The target is an AraC family transcriptional regulator from Phytoactinopolyspora, and the sequence used here may be just one domain of it. The site is a mostly helical surface where hydrophobic side chains lie among charged ones. The binder was a 118-residue nanobody.

Target sequence: MLDDAIGPDGQPVPDLELDLDVPDYVEHALRIIHKNPTEVISTAQLAQQVSIGERSLQLRFKRHLGVTPMAYVRAVRLDRIREILIDSRPGHGPTLDRISREWGFNHYGHFAAEYRNRFGERPNETLRRRPDATAT

Starting nanobody: EVQLQASGGGLVQPGGSLRLSCAASGIDIIFLTMSWYRQAPGKQREVVATIRVVGNKSYQDSVEGRFTISRDMAKNTVYLQMNSLKPEDTAVYFCNAERILNPNNEYWGQGTQVTVSS

A model of the two together, with the target as the first chain:
Amino acid sequence: MLDDAIGPDGQPVPDLELDLDVPDYVEHALRIIHKNPTEVISTAQLAQQVSIGERSLQLRFKRHLGVTPMAYVRAVRLDRIREILIDSRPGHGPTLDRISREWGFNHYGHFAAEYRNRFGERPNETLRRRPDATAT
Amino acid sequence: EVQLQASGGGLVQPGGSLRLSCAASGIDIIFLTMSWYRQAPGKQREVVATIRVVGNKSYQDSVEGRFTISRDMAKNTVYLQMNSLKPEDTAVYFCNAERILNPNNEYWGQGTQVTVSS
């Protein structure tokens, strides 16, 4: 599966030569990202994993998703962090600095800004607003 | 085979709330742009809200601020939270999914009736 998307000359395989049931390069990349978003550290690495050129992967992501591959990776990481913060129990949740680093954000200020841009609130606001769980 | 199961409609008073659910099977919603449409009697079907693969959302002007589209990847489900409902929101609501790389792979759920009656 990973090797059948690039022709022997390094050019993309035309759609007419592919079985319509074969997953596309972008969809394959999305599966890799959602499975282990912290292990995807560069577009070049991701492109190699789906057997397509880096520039081709960039163009396909822009065309179909409107974002770069690494911007999408960061969006998935932010979504995972938010799920953790929403599910945090009263008492001890992870520190925001530690969780941001565990998910690959090297600068807390940049992380907090990206988080707010995506969710409309700061990470500590999410953590303080506990989900309305049925636990009493 | 890809299937969409919409649910959550009902009868509600003006100012009330409902949450519609659209459960997908046969495909992960990570590959889908998902939308809610509605069709009132005698009117054309119109898009109400969309959530794209990247997670960005868009809304029809008449529902923005009152309706929220969201998704739960673990349940493979998309939601439409409808607050401050008005009689003009009365319609059959449909969920729709379009695979990002093949626009001919469009899927429709069955409709669920929403009635807002004073």

Residues are numbered sequentially along each chain, not by an antibody convention. All structures and binding outcomes were computed, and none was measured.

At the start, the nanobody's CDR1 lay against one helix: D28 formed a salt bridge with target R31, I30 touched target H34, and F31 rested on target E27, L30 and R31. In CDR2, V53 and V54 covered target L65, V67 and Y72, and the backbone of V54 hydrogen-bonded to target R118. In CDR3, R99 paired with target E27, I100 touched target L65, and L101 lay against target D24, V26, E27 and H64. Each trial changed the working design, meaning the best nanobody up to that point.

## Trial 1: CDR1 and position 53

The changes were D to S at position 28, I to S at 30, F to N at 31 and V to F at 53. Predicted binding was far weaker, and the starting design was kept.

The nanobody adopted a different pose. Its S28 and N31 made no lasting contact, and S30 only grazed target D79 and R118. Binder F53 left target L65 to lie on Y72, A75 and V76, with a backbone hydrogen bond to R118. Small polar side chains probably could not replace CDR1's salt bridge and hydrophobic packing, though the phenylalanine may share the blame.

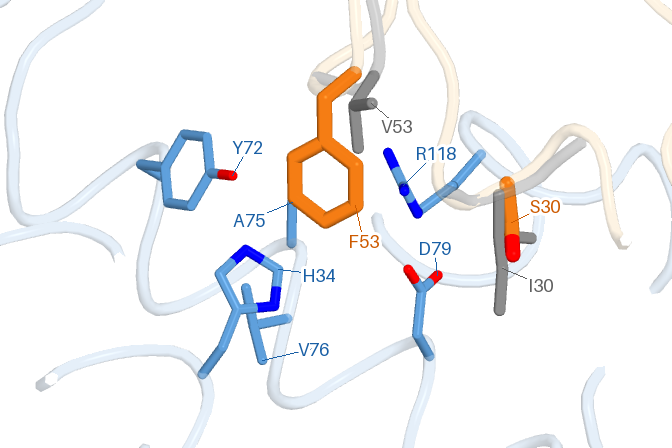
V to F at 53 and I to S at 30 near target H34, Y72 and R118, with the old binder laid onto the new pose, old side chains gray, new ones orange and target residues blue. Dashes in these pictures mark polar contacts in a single prediction; the text counts only contacts that most of the models share.

## Trial 2: CDR1 and CDR2

Here D became N at position 28, F became R at 31, V became K at 54 and G became S at 55. By the model, this variant was much less likely to bind, and it was dropped.

No reliable pose emerged, so only the old contacts offer clues. Asparagine removed the charge that had paired with target R31. The new arginine and lysine replaced hydrophobic contacts and could have been repelled by target R31 and R118, respectively.

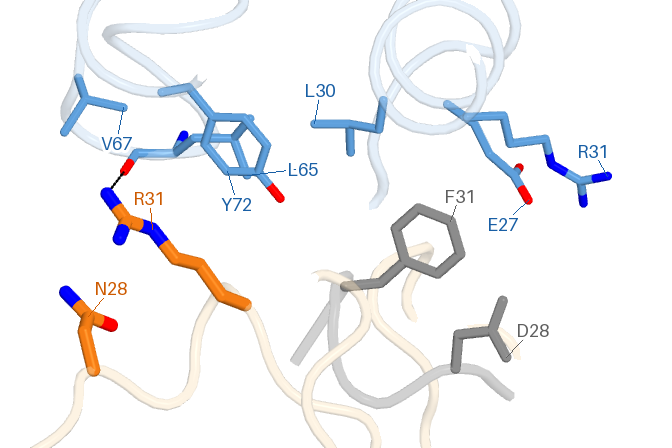
F to R at 31 and D to N at 28, with target E27, L30 and R31.

## Trial 3: positions 30 and 102

This trial changed I to Y at position 30 and N to R at 102. The modelled interface improved, and the variant became the working design.

The pose shifted. Where isoleucine had reached only target H34, the broad tyrosine ring covered L30, R31 and H34. Binder N102 had lacked a steady partner, whereas R102 formed a salt bridge with target E27 and a hydrogen bond to the backbone of target V22. Either change, or both, could account for the gain.

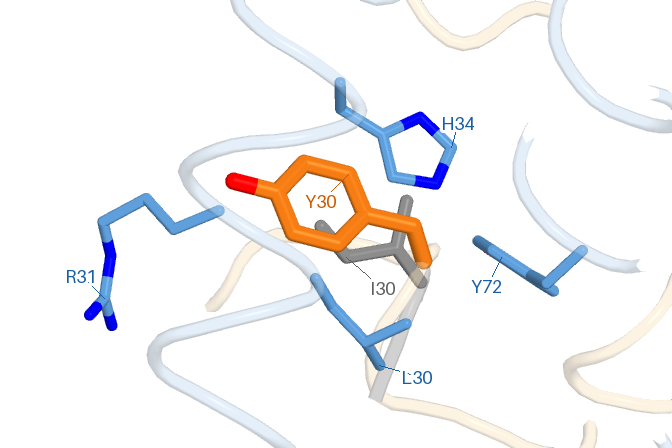
I to Y at 30, with target L30, R31, H34 and Y72.

## Trial 4: two histidines

F was changed to H at position 31, and V to H at 53. The pair was predicted to destabilize the complex severely and was discarded.

The model could not place this variant confidently. Binder F31 had packed against target E27, L30 and R31, and V53 against target L65. A polar histidine ring is probably a poor cover for those leucines.

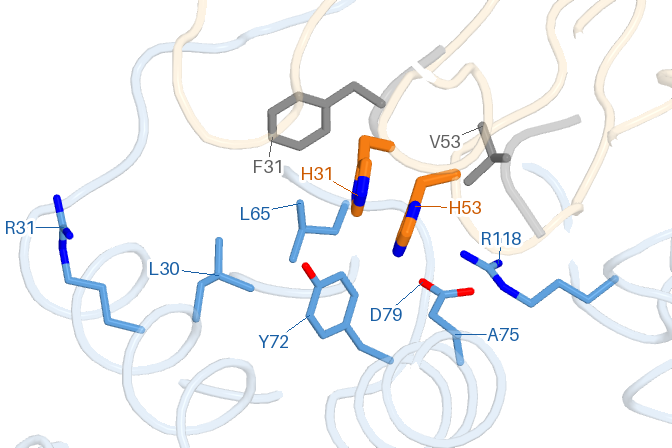
V to H at 53 and F to H at 31, with target L30, R31, L65 and Y72.

## Trial 5: position 30 and CDR3

Y went to R at position 30, I to Y at 100, L to H at 101 and R to Q at 102. The modelled interface deteriorated sharply, so the working design stood.

Again the pose was uncertain. The changes removed both side chains introduced in trial 3, along with the leucine that had lain against target V26, E27 and H64. Binder I100 had only brushed the target. Arginine at 30 may also have met the like charge of target R31.

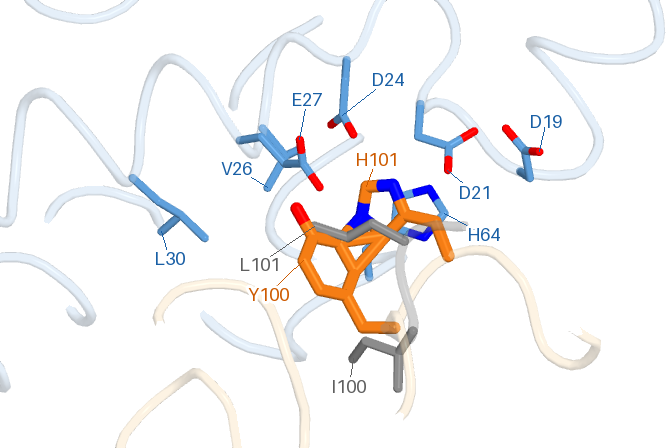
L to H at 101 and I to Y at 100, with target D24, V26, E27 and H64.

## Trial 6: position 103

A single change, P to R at position 103, left predicted binding about the same and was not adopted.

Neither side chain held a steady contact with the target, which fits the neutral outcome. The pose shifted and binder V54 regained contact with target Y72, without evident benefit.

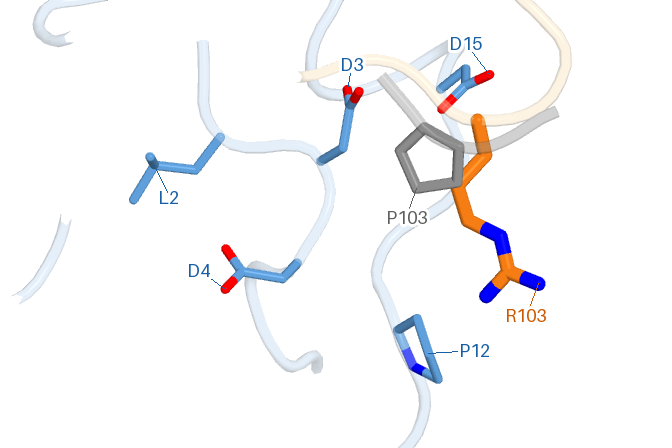
P to R at 103, with target D3, D4 and D15.

## Trial 7: all three loops

The changes were F to L at position 31, V to P at 54, I to T at 100 and R to G at 102. The variant was about as likely to bind, by the model, and the working design was retained.

Binder L31 kept target E27 and L30 but lost R31. Binder P54 touched target L65 and Y72 instead of L65 and V67, and preserved the backbone hydrogen bond to R118, which proline can accept through its carbonyl. Binder T100 had no lasting contact. Glycine at 102 gave up the arginine's interactions but made a backbone hydrogen bond to target E27. Gains and losses may have cancelled.

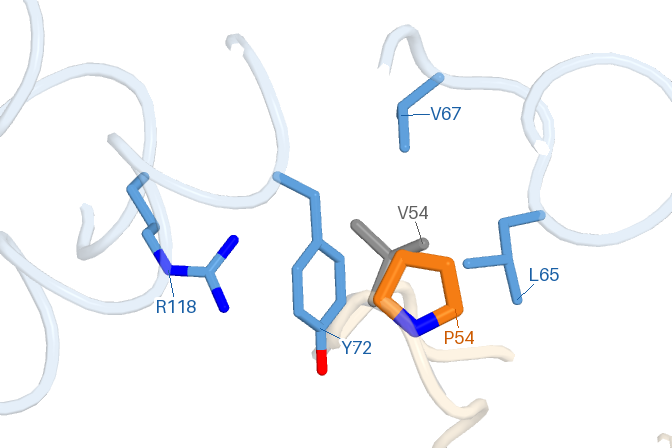
V to P at 54, with target L65, V67, Y72 and R118.

## Trial 8: positions 31, 53, 54 and 103

F to L at position 31 and V to P at 54 were combined with V to I at 53 and P to R at 103. Predicted binding was stronger, and all four changes were carried forward.

Binder L31 and P54 made the same contacts as in trial 7. The longer I53 reached target Y72 as well as L65, while R103 only skimmed target D19. Fuller packing by isoleucine is a plausible cause. However, this variant also differed from trial 7 at positions 100, 102 and 103, so no single change can take the credit.

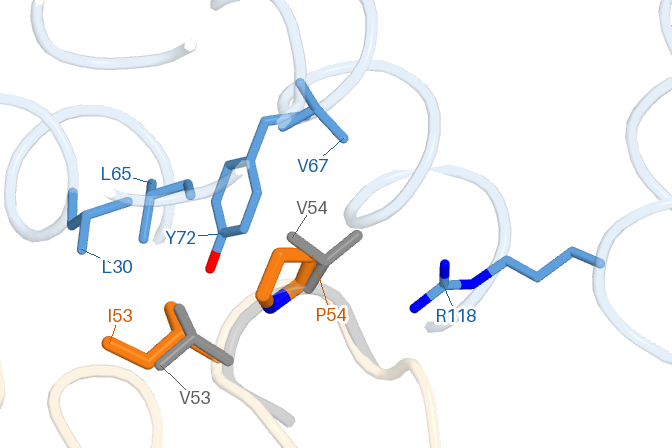
V to P at 54 and V to I at 53, with target L65, V67, Y72 and R118.

## Trial 9: position 28

Changing D to E at position 28 was predicted to stabilize the complex, and this became the working design.

Binder D28 had by now lost its original salt bridge with target R31. Glutamate, with the same charge and one more methylene, restored it, probably through its longer reach. The gain came even though binder R102 lost its salt bridge with target E27.

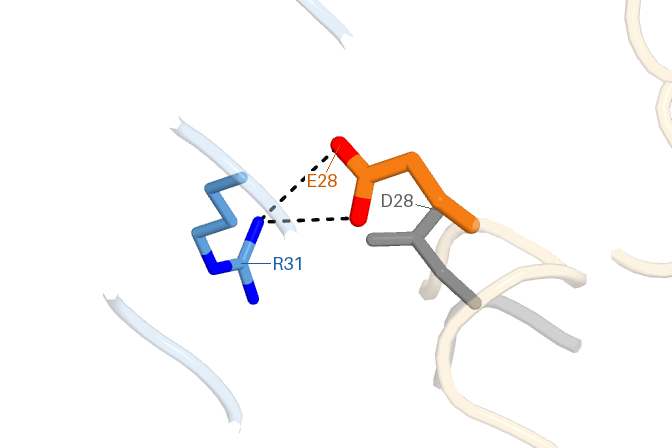
D to E at 28, with target R31.

## Trial 10: CDR1 and CDR2

Y became F at position 30, L became M at 31, I became Y at 53 and G became D at 55. The modelled interface deteriorated, and the changes were set aside.

Binder F30 lost target R31, which M31 picked up. Binder Y53 left target L65 for H34, Y72 and V76, hydrogen-bonding to D79 and the backbone of V76. Binder D55 formed a salt bridge with target R118. Elsewhere, binder P54 traded target L65 for A75, R52 moved onto target L65, and R99 stopped packing against target E27. The new polar bonds apparently did not repay the rearranged packing.

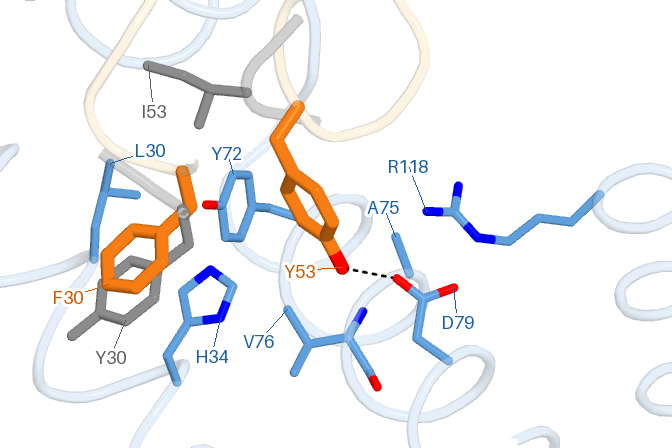
I to Y at 53 and Y to F at 30, with target H34, Y72, V76 and D79.

## Trial 11: two valines

With L changed to V at position 31 and I to V at 53, the nanobody was less likely to bind, by the model. The working design remained.

Binder V31 touched target E27 but no longer L30, while V53 kept target L65 and Y72. Binder E28 lost its salt bridge, although R102 regained its hydrogen bond to target V22. The contacts suggest that valine was too short at 31, but the two changes were not separated.

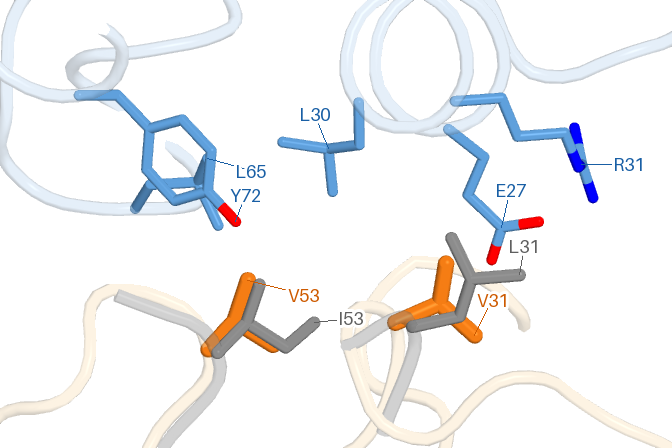
I to V at 53 and L to V at 31, with target E27, L30, L65 and Y72.

## Trial 12: position 55

The only change was G to A at position 55. Predicted binding became much weaker, and glycine was kept.

Both residues merely grazed target R118, but neighbouring binder P54 lost target L65, as it had when position 55 held aspartate. The contacts alone do not explain so large a drop. Glycine may permit a backbone turn that other residues resist.

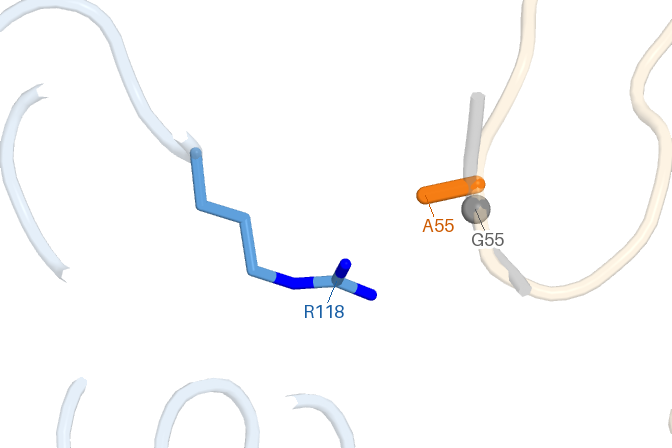
G to A at 55, with target R118.

## Trial 13: CDR1 and CDR3

This variant changed Y to K at position 30, L to W at 31, L to A at 101 and R to E at 103. It was predicted to destabilize the complex greatly and was not kept.

No dependable pose was found. Lysine may have been repelled by target R31, tryptophan may have crowded target E27 and L30, and alanine was probably too small to cover target V26 and H64. Glutamate put a negative charge where arginine had skimmed target D19.

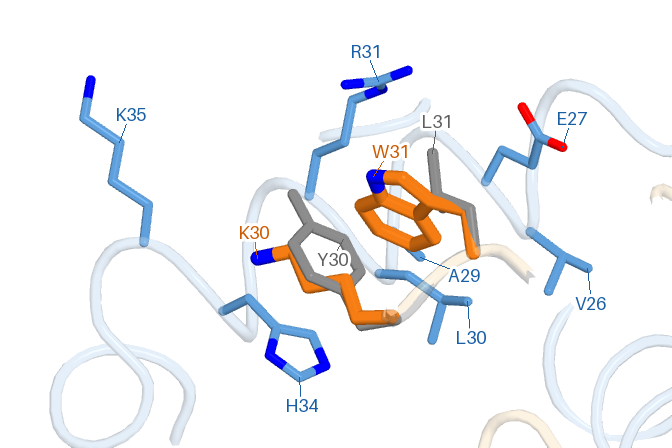
L to W at 31 and Y to K at 30 near target E27, L30, R31 and H34, with the variant laid onto the earlier design's pose.

## Trial 14: all three loops

E was changed to N at position 28, I to F at 53, P to R at 54 and R to K at 99. The model rated the variant far less likely to bind, and it was dropped.

Its placement was unreliable. Asparagine could not form the salt bridge with target R31, and lysine kept the charge but not the shape of the arginine paired with target E27. In CDR2, bulkier residues replaced compact ones on target L65, V67 and Y72, probably spoiling the fit.

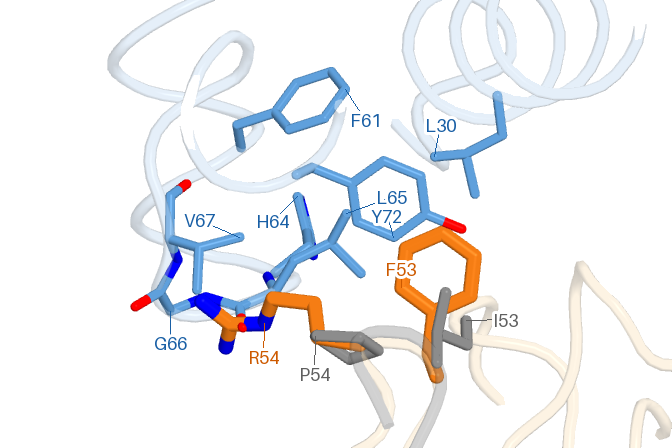
P to R at 54 and I to F at 53 near target L65, V67 and Y72, with the variant laid onto the earlier design's pose.

## Trial 15: CDR1 and CDR3

Y went to N at position 30, L to W at 31, R to W at 102 and R to H at 103. The modelled interface deteriorated markedly, leaving the working design in place.

The model settled on no trustworthy pose. Asparagine offered little of the surface that tyrosine had laid over target L30, R31 and H34, and tryptophan may again have been too large at 31. Losing both arginines also removed positive charge near target E27 and D19.

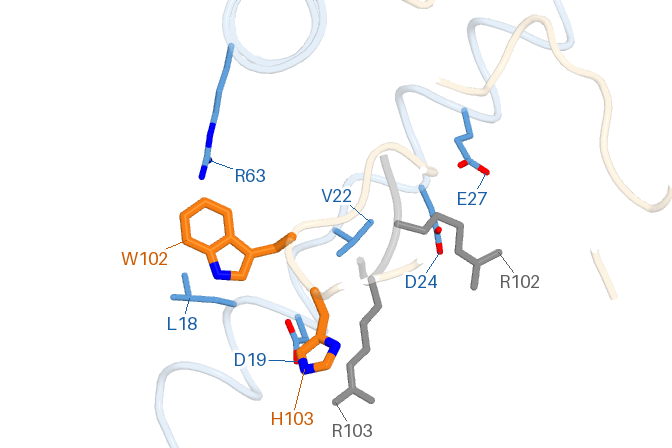
R to W at 102 and R to H at 103 near target D19, D24 and E27, with the variant laid onto the earlier design's pose.

## What the predictions favor

The best design came from trial 9 and included the changes from trials 3 and 8. Its interface was modelled with confidence, and its predicted binding was far stronger than that of the start.

Best design: EVQLQASGGGLVQPGGSLRLSCAASGIEIYLLTMSWYRQAPGKQREVVATIRIPGNKSYQDSVEGRFTISRDMAKNTVYLQMNSLKPEDTAVYFCNAERILRRNNEYWGQGTQVTVSS

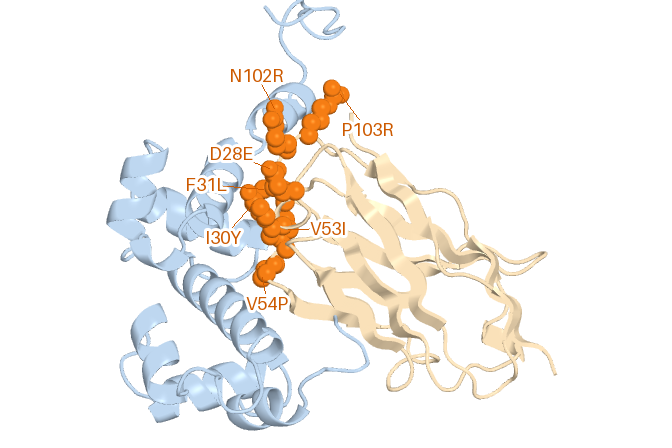
The whole final complex, with the target pale blue, the binder pale orange and side chains that differ from the start as orange spheres.

In CDR1, the predictions favor glutamate at 28 to reach target R31, tyrosine at 30 across target L30, R31 and H34, and a hydrophobic residue at 31 long enough to touch target L30, such as leucine. In CDR2, they favor compact hydrophobic residues at 53 and 54 over target L65, V67 and Y72, a backbone hydrogen bond from 54 to target R118, and glycine at 55. In CDR3, the best design held arginines at 99 and 102 against target E27, and leucine at 101 against target V26 and H64. Position 103 appeared to matter little.

The predictions argue against replacing the binder's G55, putting polar or positive side chains at 30, 31 or 54, or placing large rings at 53 or tryptophan at 31. Only the preferences at 28 and 55 rest on single changes, while the others are inferred from changes made together.